# Antibody replacements against a molybdate transport system regulatory protein

The target is the molybdate transport system regulatory protein from Carboxydocella, or possibly one domain of it.

Target sequence: MEVRWKAWLVYDDKAVGGSGLCALLKAIQQYGSLNQAAQKLGISYRQAWGRLRKAEAVLQRELVYKQTGGENGGGMSLTGDGERLLLFFEQMTAEINAVVSYWQQRKPF

Starting Fv (heavy chain H:, light chain L:, each numbered sequentially): VH: QVQLQESGPGLVAPSQSLSITCTVSGFSLTDYPVNWVRQPPGKGLEWLGMILILGFTHYNSALKSRLSISKDNSKSQVFLKMNSLHTDDTARYYCARSYFFALDYWGQGTTLTVSS VL: DIVLTQSPASLSASVGETVTITCRASGNIDADLAWYQQKQGKSPQLLVYYARKLADGVPSRFSGSGSGTQYSLKINSLQPDDFGSYYCQHADEDTSTFGGGTKLEIK

Structure prediction before any mutation:
């Protein structure tokens, strides 16, 4: 038996996104390209872009910005707000996983 | 300006215990994890462990039985304790702040010599 | 536990050359890899995190690359200040490990 958990971010009762959004932000930071980030996550470029646009619209903040020309259809980087959001989610995830690890060792089965 | 500074005993006899303090400034221990890393003379870096924002700890599995990390958020201090010292524990000891699982700011380190 | 193997252990090069240092992981680390520079007598300094993201203030002649189990640090147009030791590091939320280091010496 395995304990799993799920969290998603909400602003004004509207969903911003969860682990899927944060995996996308992380991949953008790693690869500098939305197309490469989408490929890494196994989603289309359009789906990746849609996730970003939705989150930005709900937050009324830019999480990413485009750069001129790149190897795979232009570059992309996180904004300061995008980095803060990603750091927040990753730090929260590390703390929650420590709690989950504690309870994993106390499973009845 | 983010700073970390280690202070420790310098010289300790074998079989005794080490206690090193990391004092931080320019950030809060309620916002960032802190790690301990050591480096024996002329050798590479060895991760010892970390303390998370809420106080959960993780340790290098090879050293776990001898290590204890704790902190006092109000004093901006992180503590490393190591029991049953050997001469092989002679090293420079660093504390460092976590940022996206990397270590973005390091203290200058403090040298521990374990010798009779 | 993940083990990181750096190669080469030491490397001699001249100012102006381009060098590449590699780090191989014993399992997939999914770009959770950082690179550090340590000059003699100094603390390590972060160069790269997430395999390819340059830390603030790091010159663009440094670059990280790789995926899965194979990662590299490339230094274009070596400067005198670039000589020293280089370490890769993998960390996740509950463990961290360093590679054995690469000493970069002036030829």
């Amino acid at each position: 038996m395995e304990v799993r958990w799920k969290a998603w971010l909400v602003y004004d009762d509207k969903a911003v996104g969860g682990s899927g959004l944060c995996a996308l932000l992380k991949a953008i930071q790693q690869y500098g390209s939305l197309n490469q980030a989408a490929q890494k996550l196994g989603i289309s470029y359009r789906q990746a872009w849609g996730r970003l646009r939705k989150a930005e619209a709900v937050l009324q903040r830019e999480l990413v910005y485009k750069q001129t020309g790149g190897e795979n259809g232009g570059g992309m980087s996180l904004t300061g707000d995008g980095e803060r959001l990603l750091l927040f989610f990753e730090q929260m995830t590390a703390e929650i996983n420590a709690v989950v690890s504690y309870w994993q060792q106390r499973k009845p089965f | 300006q983010v700073q970390l500074q280690e202070s420790g005993p310098g010289l300790v006899a074998p079989s005794q215990s080490l206690s090193i303090t990391c004092t931080v400034s320019g950030f809060s221990l309620t916002d960032y994890p802190v790690n301990w890393v050591r480096q024996p003379p002329g050798k590479g870096l060895e991760w010892l462990g970390m303390i998370l924002i809420l106080g959960f700890t993780h340790y290098n599995s090879a050293l776990k039985s001898r290590l204890s990390i704790s902190k006092d958020n109000s004093k901006s201090q992180v503590f490393l304790k190591m029991n049953s010292l050997h001469t092989d524990d002679t090293a420079r000891y660093y504390c460092a702040r976590s940022y996206f699982f990397a270590l973005d700011y390091w203290g200058q380190g403090t040298t521990l010599t374990v010798s009779s | 536990d993940i083990v990181l193997t750096q190669s080469p252990a030491s490397l001699s090069a001249s100012v102006g050359e381009t060098v590449t240092i590699t780090c191989r992981a014993s399992g997939n680390i999914d770009a959770d890899l950082a690179w550090y520079q340590q000059k003699q007598g100094k603390s390590p300094q972060l160069l790269v995190y997430y395999a390819r993201k340059l830390a603030d203030g790091v010159p663009s002649r440094f670059s990280g690359s790789g995926s899965g189990t194979q990662y590299s640090l490339k230094i274009n147009s070596l400067q005198p200040d670039d000589f020293g030791s280089y370490y890769c590091q993998h960390a996740d939320e509950d463990t961290s490990t360093f590679g054995g280091g690469t000493k970069l010496e002036i030829k």

All structures here are predicted, and every binding outcome is computed from their interfaces rather than measured.

## Step 1: L:Y50->N

Is the L:Y50->N variant predicted to bind better than the starting design? Yes, it is.

In CDR-L2, the tyrosine lies against target K26, Q29 and Q30 and hydrogen-bonds to E90. Asparagine keeps the Q30 contact and hydrogen-bonds to Q29, while L:D30 and L:D32 gain hydrogen bonds to Q30. A small amide may suit this glutamine-rich helix better than a bulky ring. This variant becomes the parent sequence, the best design so far and the base for further replacements.

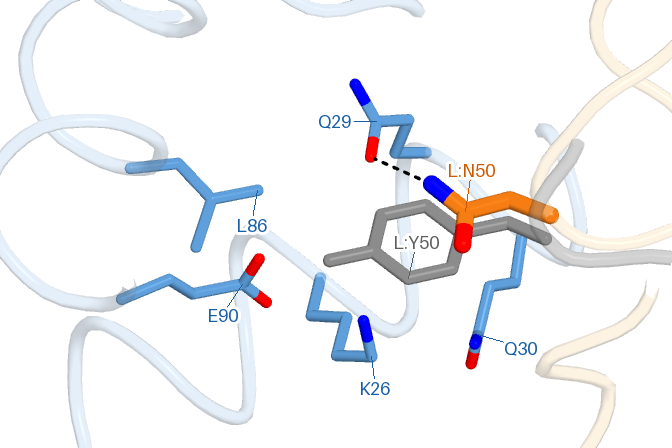
L:Y50->N near target K26, Q29, Q30 and E90, with the old side chain gray, the new one orange and target residues blue. Only one of the repeated predictions is pictured each time, with dashes for its possible hydrogen bonds; the text counts only contacts that most of the models share.

## Step 2: H:L52->H

How would binding shift with H:L52->H? It would likely weaken sharply.

This CDR-H2 leucine rests against target E95. With histidine, no reliable complex is predicted, so its contacts are unknown. A rigid, polar ring may fit poorly where the aliphatic side chain sits. The leucine stays.

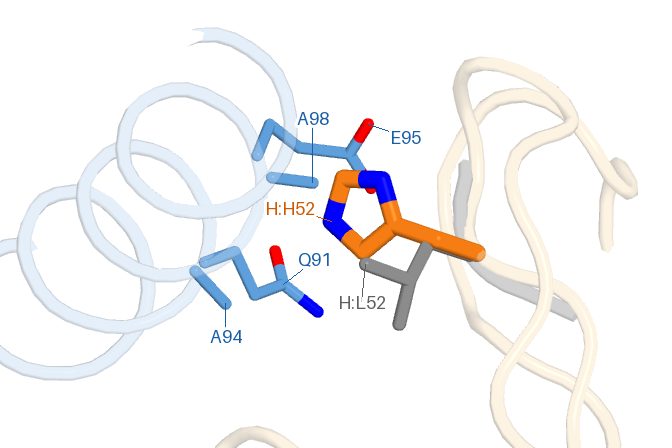
H:L52->H laid onto the parent's pose, near target Q91, A94, E95 and A98.

## Step 3: H:Y32->F

Is H:Y32->F expected to bind less well than the parent sequence? No, about as well.

Either ring at this CDR-H1 position only grazes target L87 and Q91, so the hydroxyl seems to contribute little. With no gain, the tyrosine is kept.

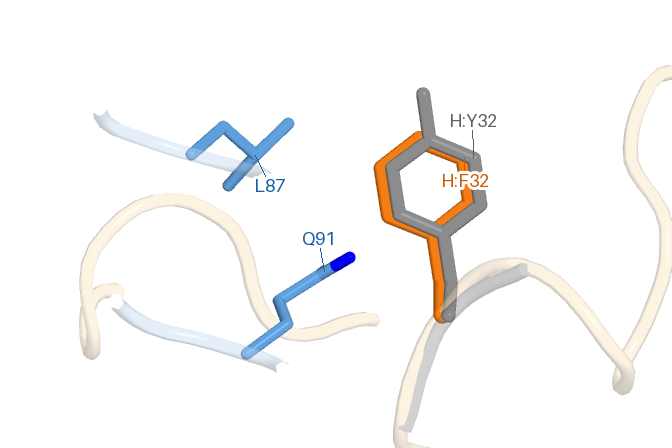
H:Y32->F beside target L87 and Q91.

## Step 4: H:L54->K and H:F100->Y

Is the variant with H:L54->K and H:F100->Y predicted to be the better binder? No, it is predicted to be far worse.

H:L54 in CDR-H2 touches target E95 and hydrogen-bonds to it through the backbone. H:F100 in CDR-H3 sits against target L86, L87 and E90. The variant has no dependable pose, even though lysine might seem a natural partner for E95. Both replacements add polarity, but their effects cannot be separated, and neither is kept.

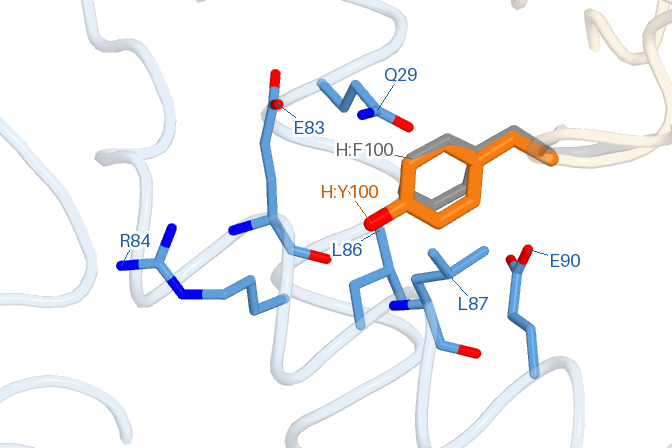
H:F100->Y laid onto the parent's pose, near target E83, L86, L87 and E90.

## Step 5: L:D32->E

What would L:D32->E do to binding? It would probably make little difference.

The CDR-L1 aspartate forms a salt bridge with target K26 and a hydrogen bond with Q30. The longer glutamate keeps the bridge, but loses the Q30 bond and brings its negative charge close to target E90. The extra reach appears to buy nothing, and the parent sequence stands.

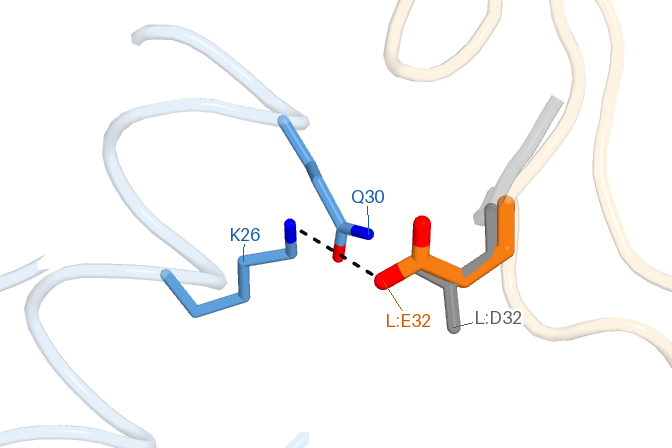
L:D32->E beside target K26 and Q30.

## Step 6: L:R52->E

Does L:R52->E bind less well than the parent sequence in the prediction? Yes, less well.

The CDR-L2 arginine lies along target Q30 and Y31 and hydrogen-bonds to the Q30 backbone. Glutamate merely brushes Q30, and L:D32 also loses its bond to that residue. A shorter, acidic side chain probably cannot cover Y31 as well, nor can it donate a hydrogen bond to a backbone carbonyl. The replacement is dropped.

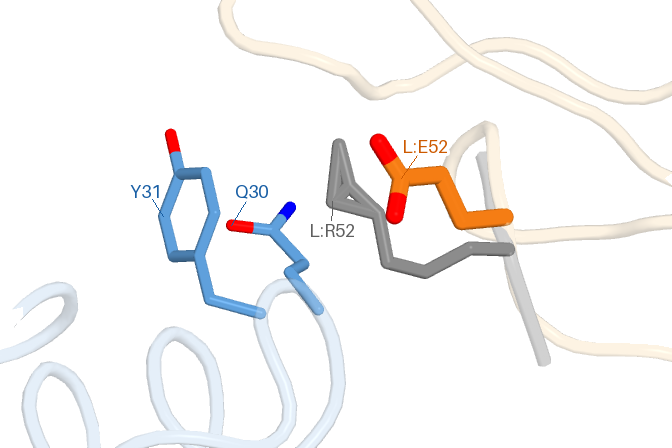
L:R52->E beside target Q30 and Y31.

## Step 7: L:Y49->H

Is L:Y49->H predicted to improve on the parent sequence? No, the two are predicted to be comparable.

This framework tyrosine makes only glancing contact with target Q29 and E83, and histidine just skims Q29. L:N50 gains a hydrogen bond to Q30, without a clear benefit. The position seems peripheral, and tyrosine remains.

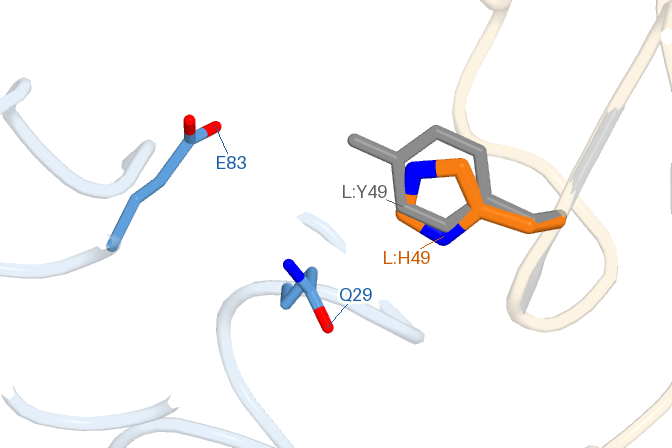
L:Y49->H beside target Q29 and E83.

## Step 8: H:Y99->G

How would binding respond to H:Y99->G? It would likely become much weaker.

The CDR-H3 tyrosine leans on target L87. Glycine leaves no side chain to do so, and the complex can no longer be placed with confidence. Lost packing, a more flexible loop beside H:F100, or both could be responsible. The parent sequence is unchanged.

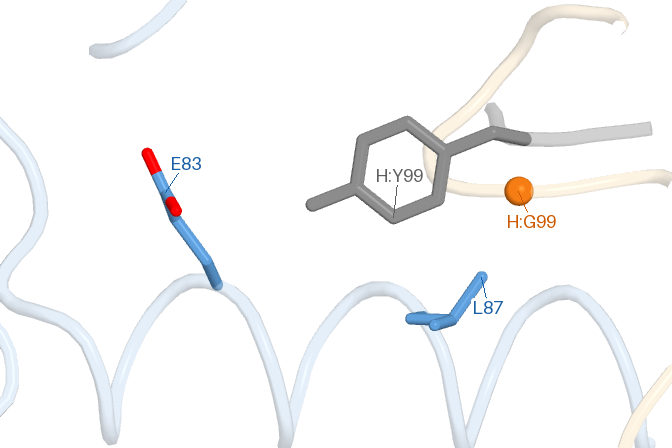
H:Y99->G near target E83 and L87.

## Step 9: H:L54->Y

Is H:L54->Y predicted to bind less well than the parent sequence? Yes, far less well.

The leucine provides packing and a backbone hydrogen bond at target E95. Tyrosine has the same backbone atoms, yet yields no trustworthy pose. The side chain evidently matters to the prediction, although the contacts do not reveal why. Leucine is retained.

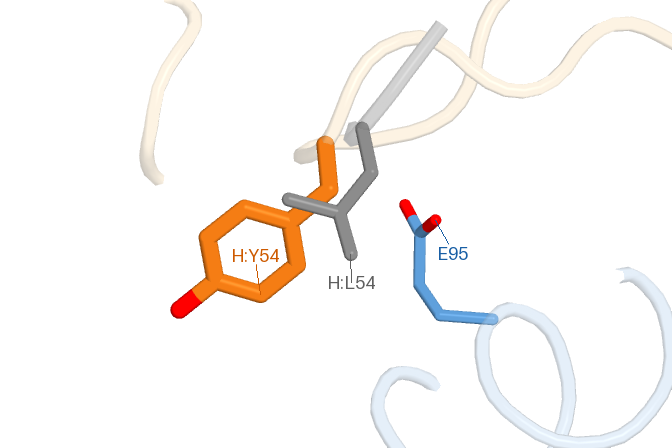
H:L54->Y near target E95.

## Step 10: H:F56->L

Is the H:F56->L variant predicted to be the better binder? No, it is predicted to be worse.

Both side chains at this CDR-H2 position meet target A98 and V99, so the contact partners alone do not explain the loss. The broad phenyl ring probably covers these small hydrophobic residues more fully than leucine does. Phenylalanine stays.

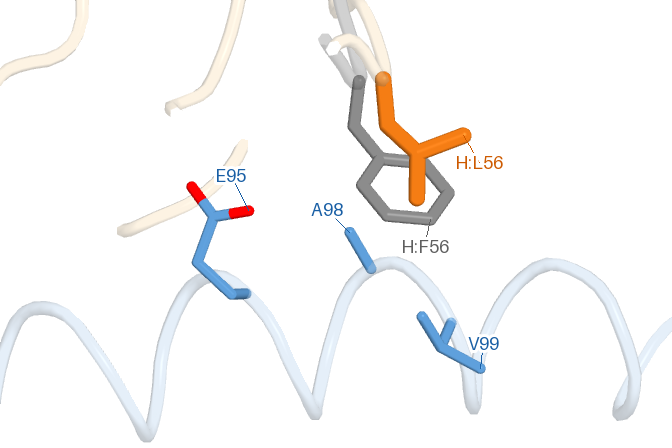
H:F56->L beside target E95, A98 and V99.

## Step 11: H:Y32->I and H:F100->W

How would binding shift if the antibody took on H:Y32->I and H:F100->W? It would likely weaken greatly.

In the parent sequence, H:Y32 is at the fringe of target L87 and Q91, while H:F100 presses on L86, L87 and E90. No credible pose emerges for the pair. Tryptophan could be too large for its site, or isoleucine could disturb CDR-H1, and this step cannot tell which. Both are discarded.

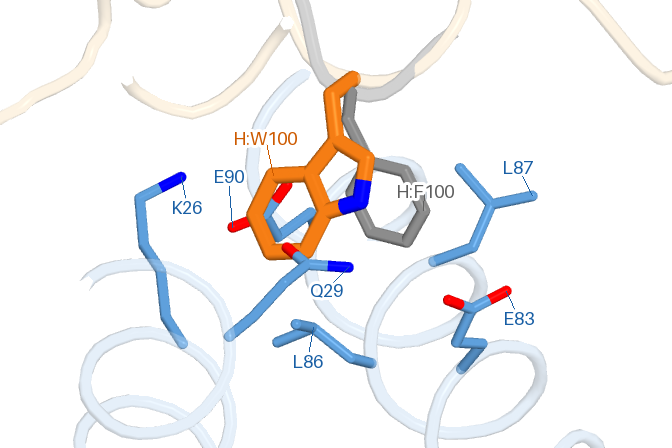
H:F100->W laid onto the parent's pose, near target E83, L86, L87 and E90.

## Step 12: H:Y32->G and H:F56->Y

Is the variant with H:Y32->G and H:F56->Y expected to bind less well than the parent sequence? Yes, much less well.

Glycine removes the ring near target L87 and Q91, and tyrosine adds a hydroxyl to the ring that covers target A98 and V99. The resulting pose is too uncertain to read. A loosened CDR-H1 or a polar group beside a hydrophobic patch might each contribute. Neither replacement goes forward.

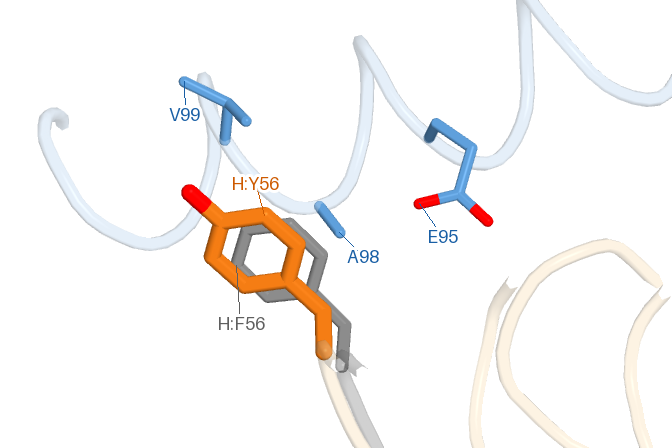
H:F56->Y near target E95, A98 and V99.

## Step 13: L:A51->V and L:R52->K

Are L:A51->V and L:R52->K together predicted to give a better binder? Yes, they are.

The alanine has no consistent target contact, whereas valine reaches Q30. Lysine keeps arginine's packing on target Q30 and Y31, though not its backbone hydrogen bond. Elsewhere, H:Y99 gains a hydrogen bond to target E83, L:N50 to the K26 backbone, and the L:D30 backbone to K40. H:F100 loses touch with E90, and L:A31 and L:D32 give up their Q30 contacts.

CDR-L2 may settle more snugly against the helix, but the credit belongs to the pair. Both enter the parent sequence.

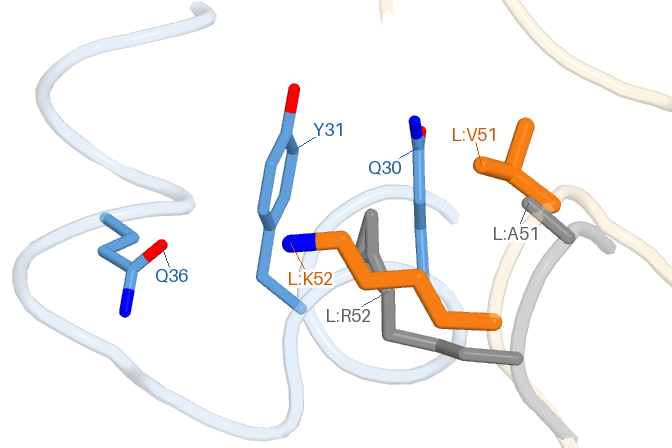
L:A51->V and L:R52->K near target Q30, Y31 and Q36.

## Step 14: L:D32->N and L:E93->D

What would L:D32->N and L:E93->D do to binding? It would probably strengthen.

Asparagine trades the salt bridge with target K26 for a hydrogen bond. In CDR-L3, the shorter aspartate still touches target A94 and hydrogen-bonds to N97, but no longer packs against N97. These contacts do not obviously explain the gain. Removing a negative charge in the neighborhood of target E90 may help, though neither replacement is tested alone. The parent sequence takes both.

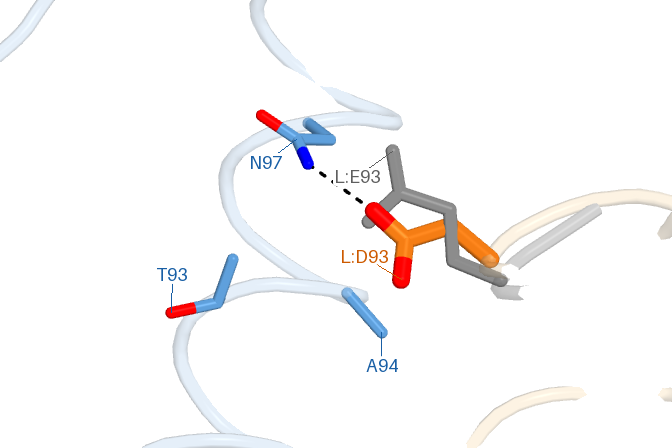
L:E93->D beside target T93, A94 and N97.

## Step 15: H:Y99->R and L:D93->S

Is the variant with H:Y99->R and L:D93->S predicted to bind less well than the parent sequence? No, roughly as well.

Arginine turns the hydrogen bond with target E83 into a salt bridge and still lies against L87. Serine preserves the A94 contact and the N97 hydrogen bond. H:L52 now touches target A94, and L:Y49 takes over from L:K53 at Q29. Both new side chains seem able to fill the old roles, although opposing effects could cancel. Neither is adopted.

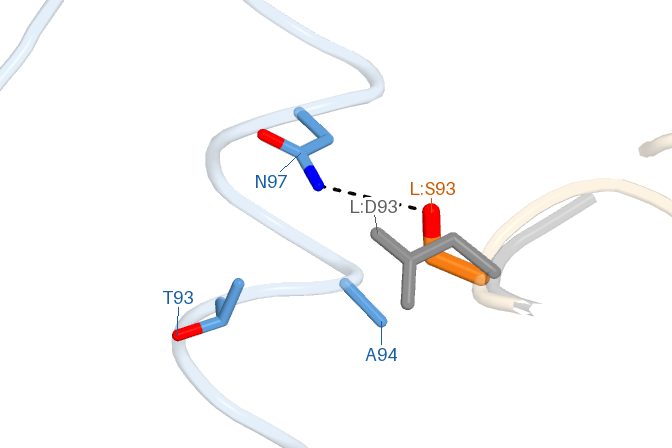
L:D93->S beside target T93, A94 and N97.

## Step 16: H:I53->V and H:F100->N

Is the combination of H:I53->V and H:F100->N predicted to bind better? No, far worse.

H:I53 in CDR-H2 rests on target Q91 and makes a backbone hydrogen bond to E95, while H:F100 now covers target E83, L86 and L87. The variant has no reliable pose. A small amide facing the leucines is a plausible cause, but the shortening to valine may also matter. Both are set aside.

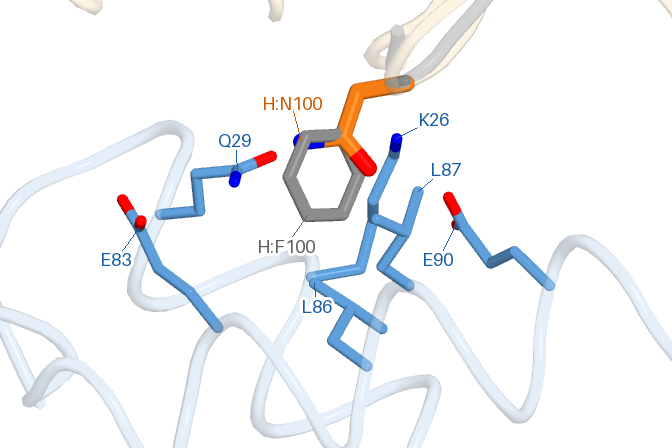
H:F100->N laid onto the parent's pose, near target E83, L86, L87 and E90.

## Step 17: H:F100->Q

How would binding shift with H:F100->Q alone? It would likely weaken severely.

Exchanging the ring on target E83, L86 and L87 for a flexible amide is enough to leave the pose unresolved. This suggests that the leucine patch needs a hydrophobic partner, and it fits the earlier losses in pairs that alter H:F100. Phenylalanine is kept.

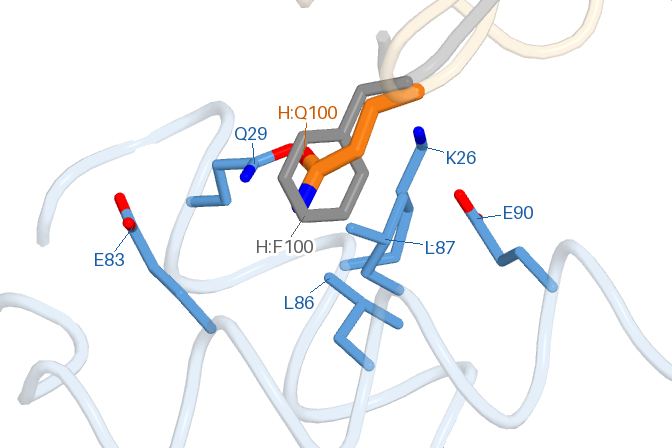
H:F100->Q laid onto the parent's pose, near target E83, L86, L87 and E90.

## Step 18: H:L54->F and H:Y99->K

Is the variant with H:L54->F and H:Y99->K expected to bind less well than the parent sequence? No, about equally well.

Phenylalanine maintains both the packing and the backbone hydrogen bond at target E95. Lysine stays against target L87 but loses the E83 hydrogen bond, and L:Y49 gains contact with Q29. Since a ring fits at H:54 here, the trouble with tyrosine may lie in its hydroxyl, although the surrounding sequence also differs. The parent sequence stands.

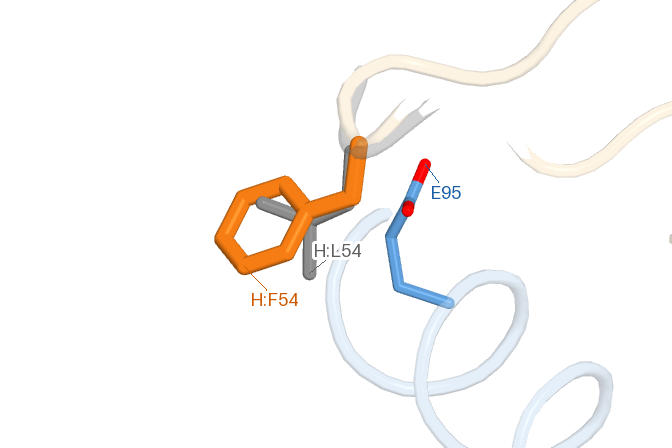
H:L54->F beside target E95.

## The best design and what the target wants

The best design comes from step 14 and is predicted to bind far better than the start. It carries L:D32->N, L:Y50->N, L:A51->V, L:R52->K and L:E93->D, with the heavy chain unchanged.

Final sequence: VH: QVQLQESGPGLVAPSQSLSITCTVSGFSLTDYPVNWVRQPPGKGLEWLGMILILGFTHYNSALKSRLSISKDNSKSQVFLKMNSLHTDDTARYYCARSYFFALDYWGQGTTLTVSS VL: DIVLTQSPASLSASVGETVTITCRASGNIDANLAWYQQKQGKSPQLLVYNVKKLADGVPSRFSGSGSGTQYSLKINSLQPDDFGSYYCQHADDDTSTFGGGTKLEIK

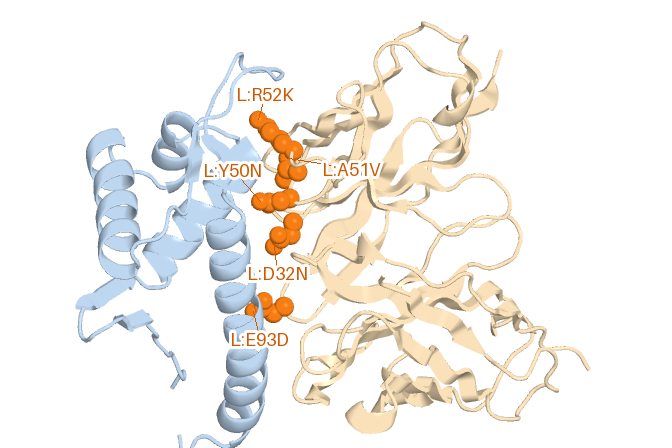
The final complex, with the target pale blue, the antibody pale orange and side chains that differ from the start as orange spheres.

On the heavy chain, the predictions favor hydrophobic cover for the target helix running from E83 to V99. They prefer phenylalanine at H:100 against target L86 and L87, and at H:56 against A98 and V99. At target E95, they favor leucine at H:52 and a nonpolar leucine or phenylalanine at H:54, with backbone hydrogen bonds from H:53 and H:54. H:99 appears to need a side chain long enough to reach target L87, whether tyrosine or, in the pairs tested, arginine or lysine.

On the light chain, where all the predicted gains arise, they favor asparagines at L:32 and L:50 facing the target's K26 to Q30 stretch. They also favor valine at L:51 paired with lysine at L:52, covering target Q30 and Y31, and a short hydrogen-bonding side chain at L:93 for target N97.

The predictions argue against glutamate at L:52, histidine at H:52, tyrosine at H:54, leucine at H:56 and glycine at H:99. They also discourage replacing H:F100, since every variant that does so fares far worse, though only glutamine is tested alone.